Designing a minibinder against a bacterial cupin domain-containing protein

The target is a cupin domain-containing protein from bacteria.

Target sequence: MDRLQRRRIIGKQAMISEVLLEKGCFVPTHAHENEQFAYVVRGRIRFGIGLDASPLRHDMVIEAGEVLHLPANVPHSAEALEETLVLDIFSPTSEKTGIG

Starting binder: MAEELVSRFFDSAEREATLREVDDEAAIRLRMEIYEEDDYLYIILRADDGRVFRIELDLNDVRVEEEEEQ

Computed backbone of the complex, before any changes:
Amino acid sequence: MDRLQRRRIIGKQAMISEVLLEKGCFVPTHAHENEQFAYVVRGRIRFGIGLDASPLRHDMVIEAGEVLHLPANVPHSAEALEETLVLDIFSPTSEKTGIG
Amino acid sequence: MAEELVSRFFDSAEREATLREVDDEAAIRLRMEIYEEDDYLYIILRADDGRVFRIELDLNDVRVEEEEEQ
């Protein structure tokens, strides 16, 4: 059972999301129009980059003190390798990302 | 509430981080500031390769949500 807790500040120009992921929490591959900066405050999270079936799909492990830059429309998944706290910054805001 | 969220991640001073790109193995030093001024929240990300990412939020025109997902 994957659990996460999320607190968000949603503005017209950008959205900031605080996400606490339990170890083993898995977010399936998705894409969005927003550019995203995922700042890992503590913990370790594995991002899968690319579509699930793509031969170019690869993993990146992002650790505390690192920011992953996710350009618009880049497919990605996420798996918390331990309890992980992430500050996500999305710009611009869209109704699709993080809102529903 | 927005101020409380911001203060948990930054202590009003610049923070250093490493910027990772999905297409490149290079690690880039990133200096990050987050602060409030005149009811705006500013997030400034300055990469050592010269890029500057500026995010601004008008705190009088935001919605704050808390949620738990499974």

All structures and effects on binding described here are predicted by computer, and none is measured in a laboratory.

With the starting binder as the baseline, what follows from E to A at position 21, in a loop, and E to K at position 67, in strand 5? This design is predicted to bind worse. A21 loses the glutamate's hydrogen bond to target H69. K67 keeps its backbone pairing with target R6 but gives up salt bridges to target R6 and R8, placing a positive charge near them. Either substitution could be responsible.

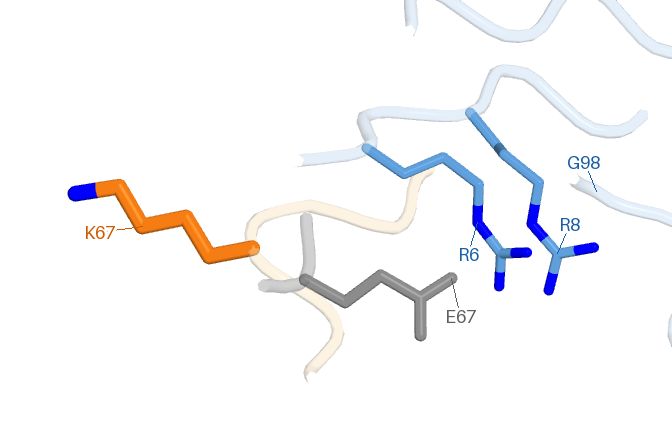
E to K at position 67 near target R6 and R8, with the old side chain gray, the new one orange and target residues blue. The close-ups each come from a single predicted structure, whose polar contacts are dashed; the text counts only contacts that most of the models share.

What does L to K at position 57, in strand 4, do? It is predicted to diminish binding. The leucine rests against target A14 and I16, while the lysine lies against G11 and A14 and leaves I16. A charged side chain is probably a poor partner for this nonpolar patch.

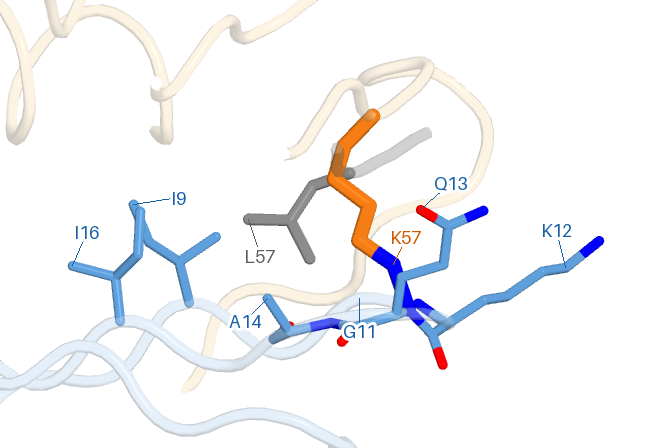
L to K at position 57, with target G11, A14 and I16.

How does the binder fare with T to R at position 18, in strand 1, and V to Y at position 64, in strand 5? It is expected to be a stronger binder. R18 retains the backbone pairing with target G65 and V67, and its longer side chain adds a salt bridge to target E66 and a hydrogen bond to the backbone of target A64. Where V64 only grazes target R8, Y64 packs against target I9. Either gain may matter, and both substitutions enter the baseline.

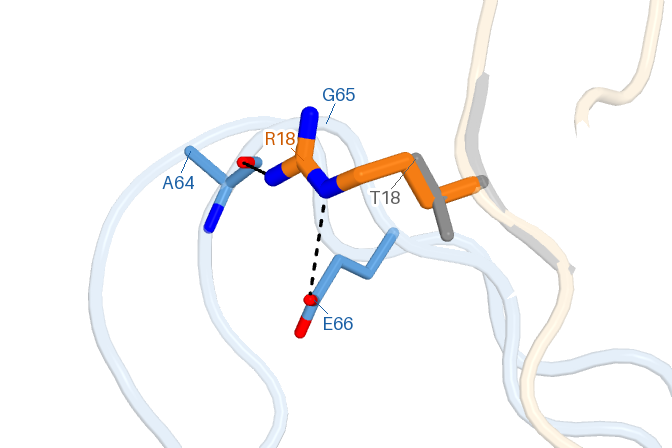
T to R at position 18, with target A64, G65 and E66.

What about L to I at position 57 together with V to S at position 62, in the loop before strand 5? The design is predicted to bind far worse, and no reliable complex emerges. In the baseline, L57 covers target G11, A14 and I16, and V62 covers target I9, I10 and G11. Altered branching or a small polar serine could spoil this largely nonpolar fit, but their effects cannot be separated.

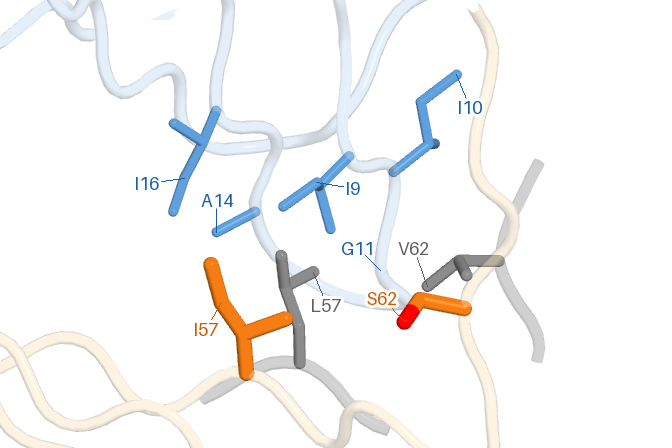
L to I at position 57 and V to S at position 62, with target I9, I10, G11, A14 and I16.

Does L to M at position 19, in strand 1, make a difference? The result is expected to be a much weaker binder. L19 sits against target V67, between binder residues whose backbones pair with the target. The flexible methionine may support that arrangement less well, but this design cannot be placed on the target with confidence, so the cause is uncertain.

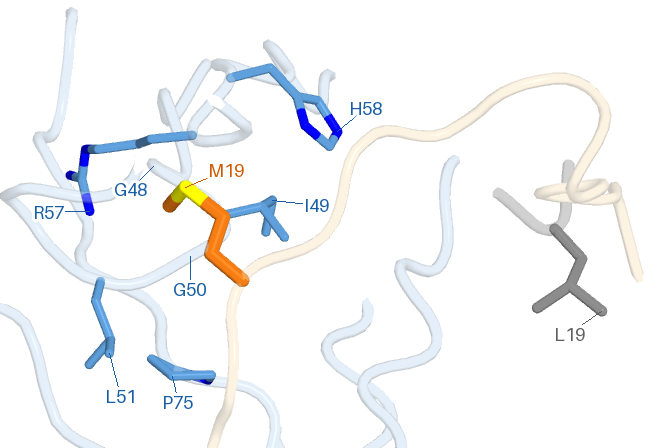
L to M at position 19, overlaid on the baseline pose, with target I49, R57 and H58.

What is the effect of S to V at position 12, in helix 1? This substitution is predicted to boost binding. The serine has no lasting contact with the target, whereas the valine meets target Y39 and L87. Its methyl groups probably suit these aromatic and aliphatic neighbours better than a hydroxyl does. Binder L5 also gains contact with target R8, I16 and S17, although some contacts elsewhere lapse. V12 joins the baseline.

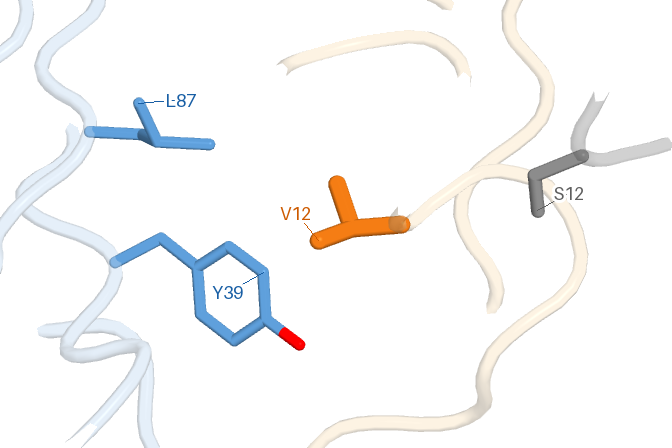
S to V at position 12, with the old binder overlaid on the new pose beside target Y39 and L87.

What happens with F to M at position 9, in helix 1, and E to Q at position 66, in strand 5? The pair is predicted to diminish binding sharply, leaving no trustworthy bound structure. In the baseline, F9 lies against target I16, L87 and I89, and binder E66 against target R7. Losing the ring or the negative charge could each matter, and this design alone cannot distinguish them.

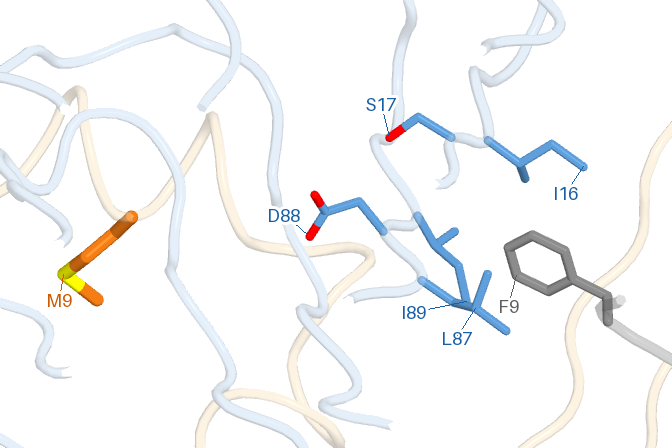
F to M at position 9, overlaid on the baseline pose, with target I16, L87 and I89.

How does R to K at position 20, in strand 1, compare with the baseline? It is predicted to bind worse. Lysine preserves the salt bridge to target E66 and the backbone pairing with target V67 and H69. It loses arginine's packing against target I62 and L68 and its hydrogen bond to the backbone of target V61. The broad guanidinium group apparently supplies more than charge.

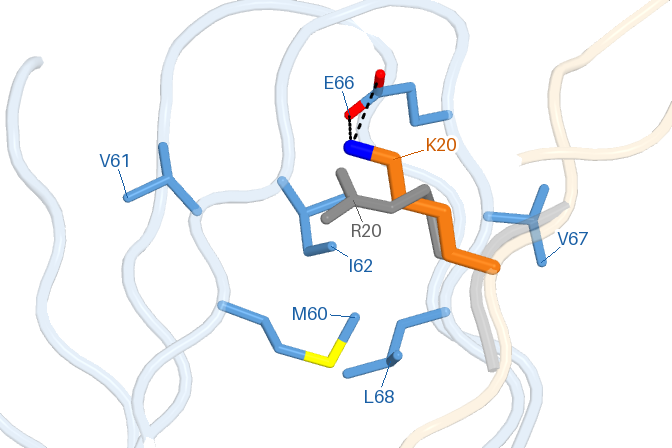
R to K at position 20, with target M60, V61, I62, E66 and L68.

What comes of L to I at position 5, in helix 1? A weaker binder is expected. The leucine spans target R8, I9, I16, S17 and E18, while the isoleucine touches R7, I9 and E18. Binder F9 also loses target I16 and I89, and binder V12 loses target Y39, suggesting that branching close to the backbone changes how the helix sits.

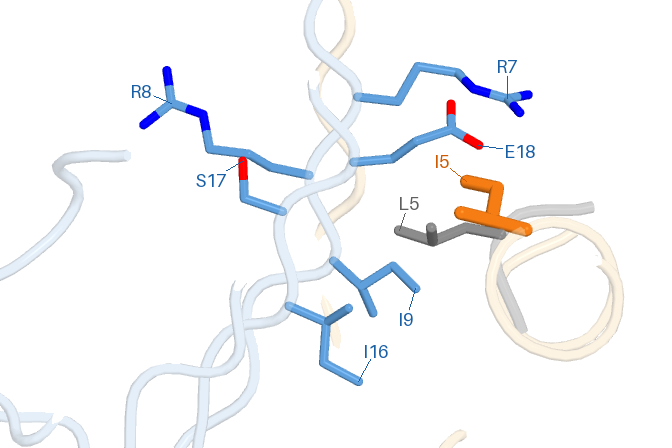
L to I at position 5, with target R7, R8, I9, I16, S17 and E18.

What if strand 5 carries E to L at position 67 and E to R at position 69? Predicted binding is about the same, so the baseline stays. The salt bridge from position 67 to target R6 disappears, as does the packing of position 69 against target L4. Yet the backbone hydrogen bonds to those target residues persist, and L67 still leans on R6. This end of the strand seems to depend little on its charges.

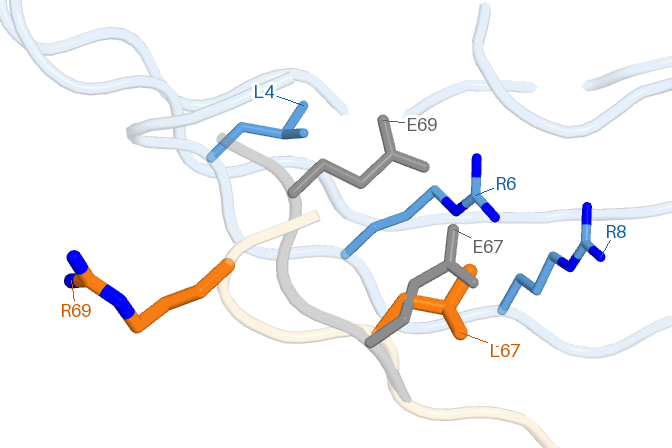
E to L at position 67 and E to R at position 69, with target L4, R6 and R8.

How do R to L at position 8 and F to M at position 9 act together in helix 1? They are predicted to diminish binding. Replacing binder R8 removes a positive charge near target R7 and R42, but also sacrifices a salt bridge to target E18. M9 keeps contact with target I16 and L87 and loses I89. Any relief from repulsion appears too small to offset the losses.

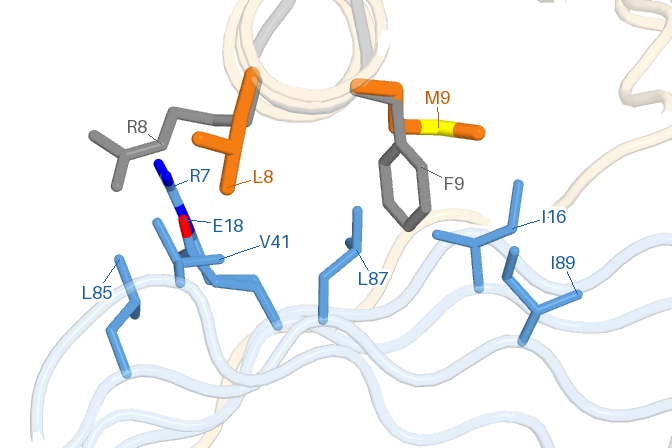
R to L at position 8 and F to M at position 9, with target R7, I16, E18, L87 and I89.

What results from L to F at position 19 with E to Y at position 67? The design is expected to bind about as well as the baseline, and neither substitution is kept. F19 reaches target F37 and H69 in addition to V67. Y67 trades the salt bridge with target R6 for a hydrogen bond and retains the backbone pairing. The added contacts bring no clear predicted gain, though opposing effects could be cancelling.

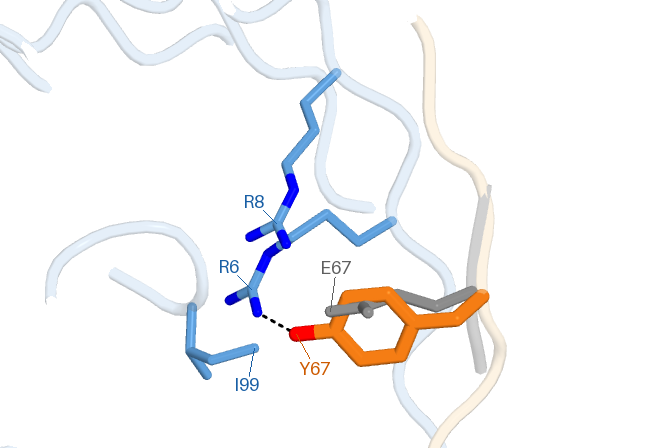
E to Y at position 67, with target R6 and R8.

What does E to K at position 4, early in helix 1, change? The design is predicted to bind much worse. E4 forms a salt bridge with target R7, whereas K4 finds no stable partner, and neighbouring binder L5 loses target I16 and S17. Reversing the charge plausibly turns attraction to the arginine into repulsion.

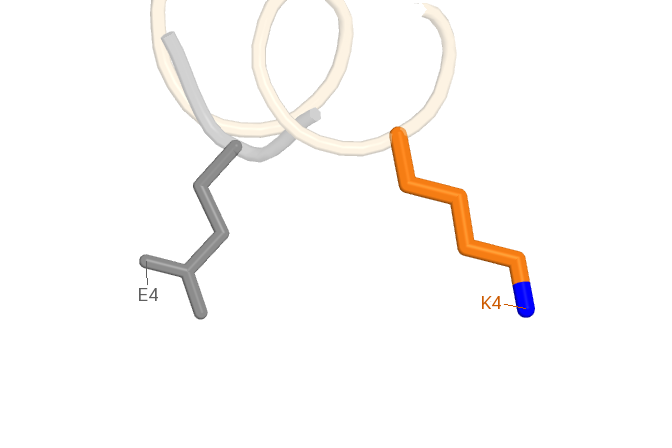
E to K at position 4, with the old binder overlaid on the new pose.

And V to W at position 6, in the same helix? This is expected to be a weaker binder. The valine only brushes target I9, and the tryptophan makes no consistent target contact, so its own contacts explain little. Binder A2 loses target I9 and binder L5 loses target R8 and I16, which suggests that the bulky ring disturbs the helix indirectly.

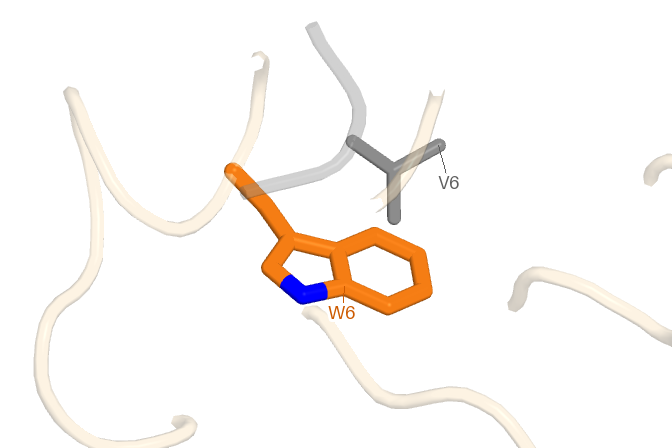
V to W at position 6, with the old binder overlaid on the new pose.

What does F to M at position 9 do by itself? It is predicted to diminish binding greatly, and no dependable complex is found. The flat, rigid ring probably fills the patch of target I16, L87 and I89 in a way methionine cannot. This substitution is enough to account for the earlier result with glutamine at position 66. Why the loss is milder alongside leucine at position 8 remains unclear.

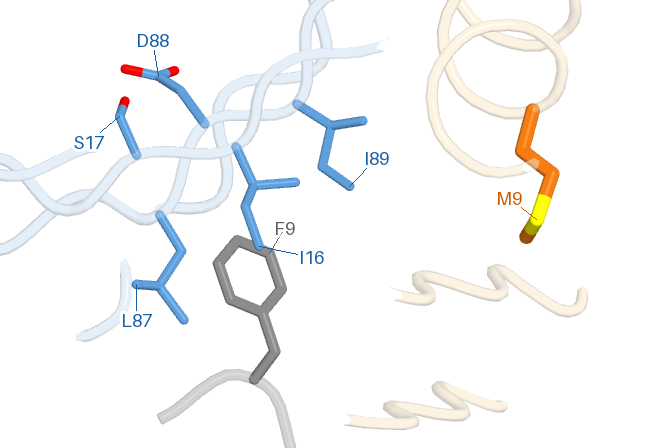
F to M at position 9, overlaid on the baseline pose, with target I16, S17, L87, D88 and I89.

How does E to S at position 66, in strand 5, turn out? The design is predicted to bind worse. Binder E66 lies along target R7, while the short serine scarcely reaches target R6 or R7. Binder L5 and F9 lose some packing too. Glutamate's length, and perhaps its charge, seem to suit this basic stretch.

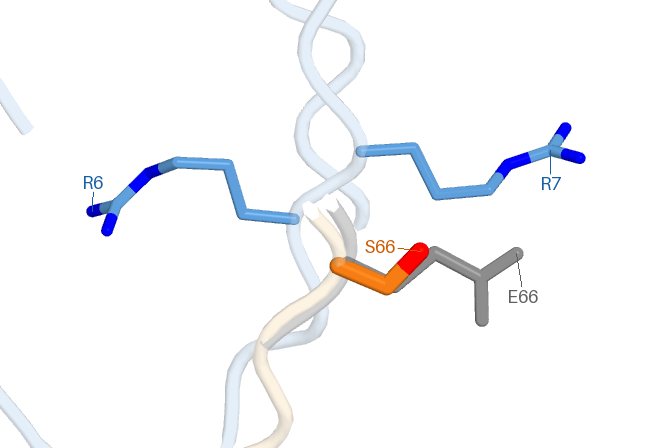
E to S at position 66, with target R6 and R7.

What follows from M to L at position 32, in strand 2, and L to W at position 57? A far weaker binder is expected. L32 nearly loses the methionine's contact with target Y39. W57 keeps the leucine's partners and adds target I9 and M15, but binder L5 loses target I16 and S17, and binder I43 loses target I89. The large ring may displace its neighbours, though the change at position 32 could also be responsible.

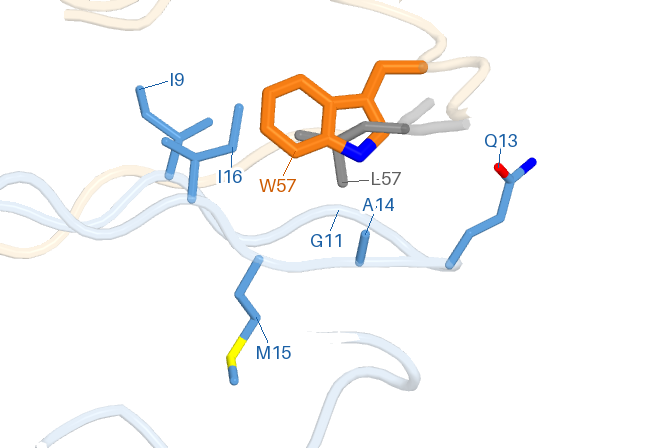
L to W at position 57, with target I9, G11, A14, M15 and I16.

What is the effect of E to A at position 4? It is predicted to diminish binding. Alanine cannot form the salt bridge and hardly reaches target R7, and binder Y64, which rests on that arginine in the current baseline, loses contact with it. The loss is smaller than with lysine, consistent with removal of an attraction costing less than its reversal.

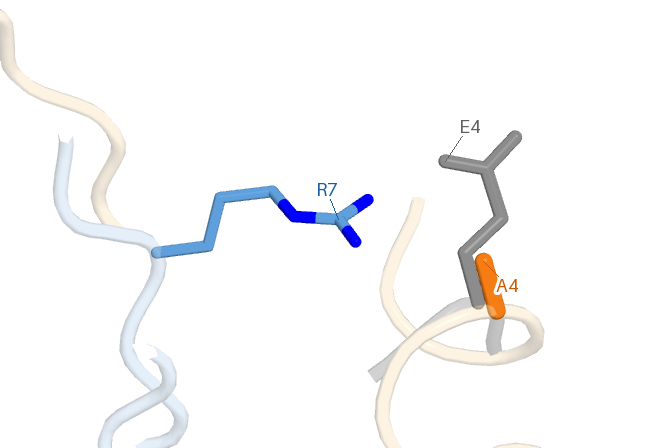
E to A at position 4, with target R7.

The best design overall carries T to R at position 18, V to Y at position 64 and S to V at position 12. It is predicted to bind far better than the starting binder, with a confidently modelled interface.

Final binder: MAEELVSRFFDVAEREARLREVDDEAAIRLRMEIYEEDDYLYIILRADDGRVFRIELDLNDVRYEEEEEQ

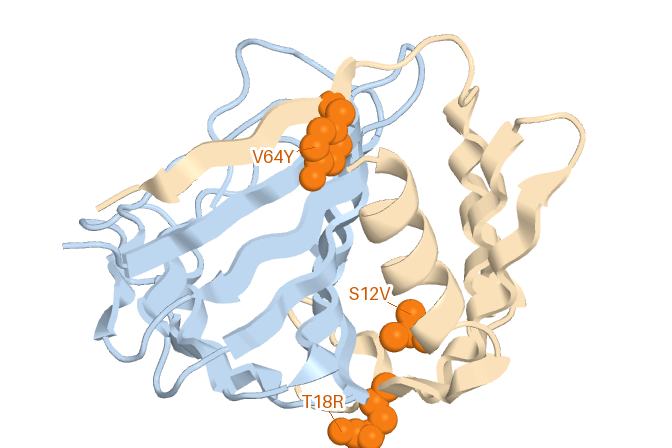
The whole final complex, with the target pale blue, the binder pale orange and side chains that differ from the start as orange spheres.

The predictions favor a binder that pairs backbones with the target along strands 1 and 5 and covers its nonpolar surface with closely fitting side chains. On the binder, that means leucine at position 5, phenylalanine at 9 and valine at 12, which between them face target I9, I16, Y39, L87 and I89, along with leucine at 57 and at 19, where phenylalanine also appears tolerated. M32 and V62 are reasonable to keep, though each is changed only as part of a pair.

Among polar positions, they favor glutamates at binder positions 4 and 66 beside target R7, and arginine at 20 beside target E66. Arginine at 18 and tyrosine at 64 are favored as a pair, while positions 67 and 69 appear more forgiving. They argue against lysine at 4 or 57, tryptophan at 6, and short side chains at 4 or 66. Even seemingly conservative choices, namely isoleucine at 5, methionine at 9 or 19 and lysine at 20, are predicted to diminish binding.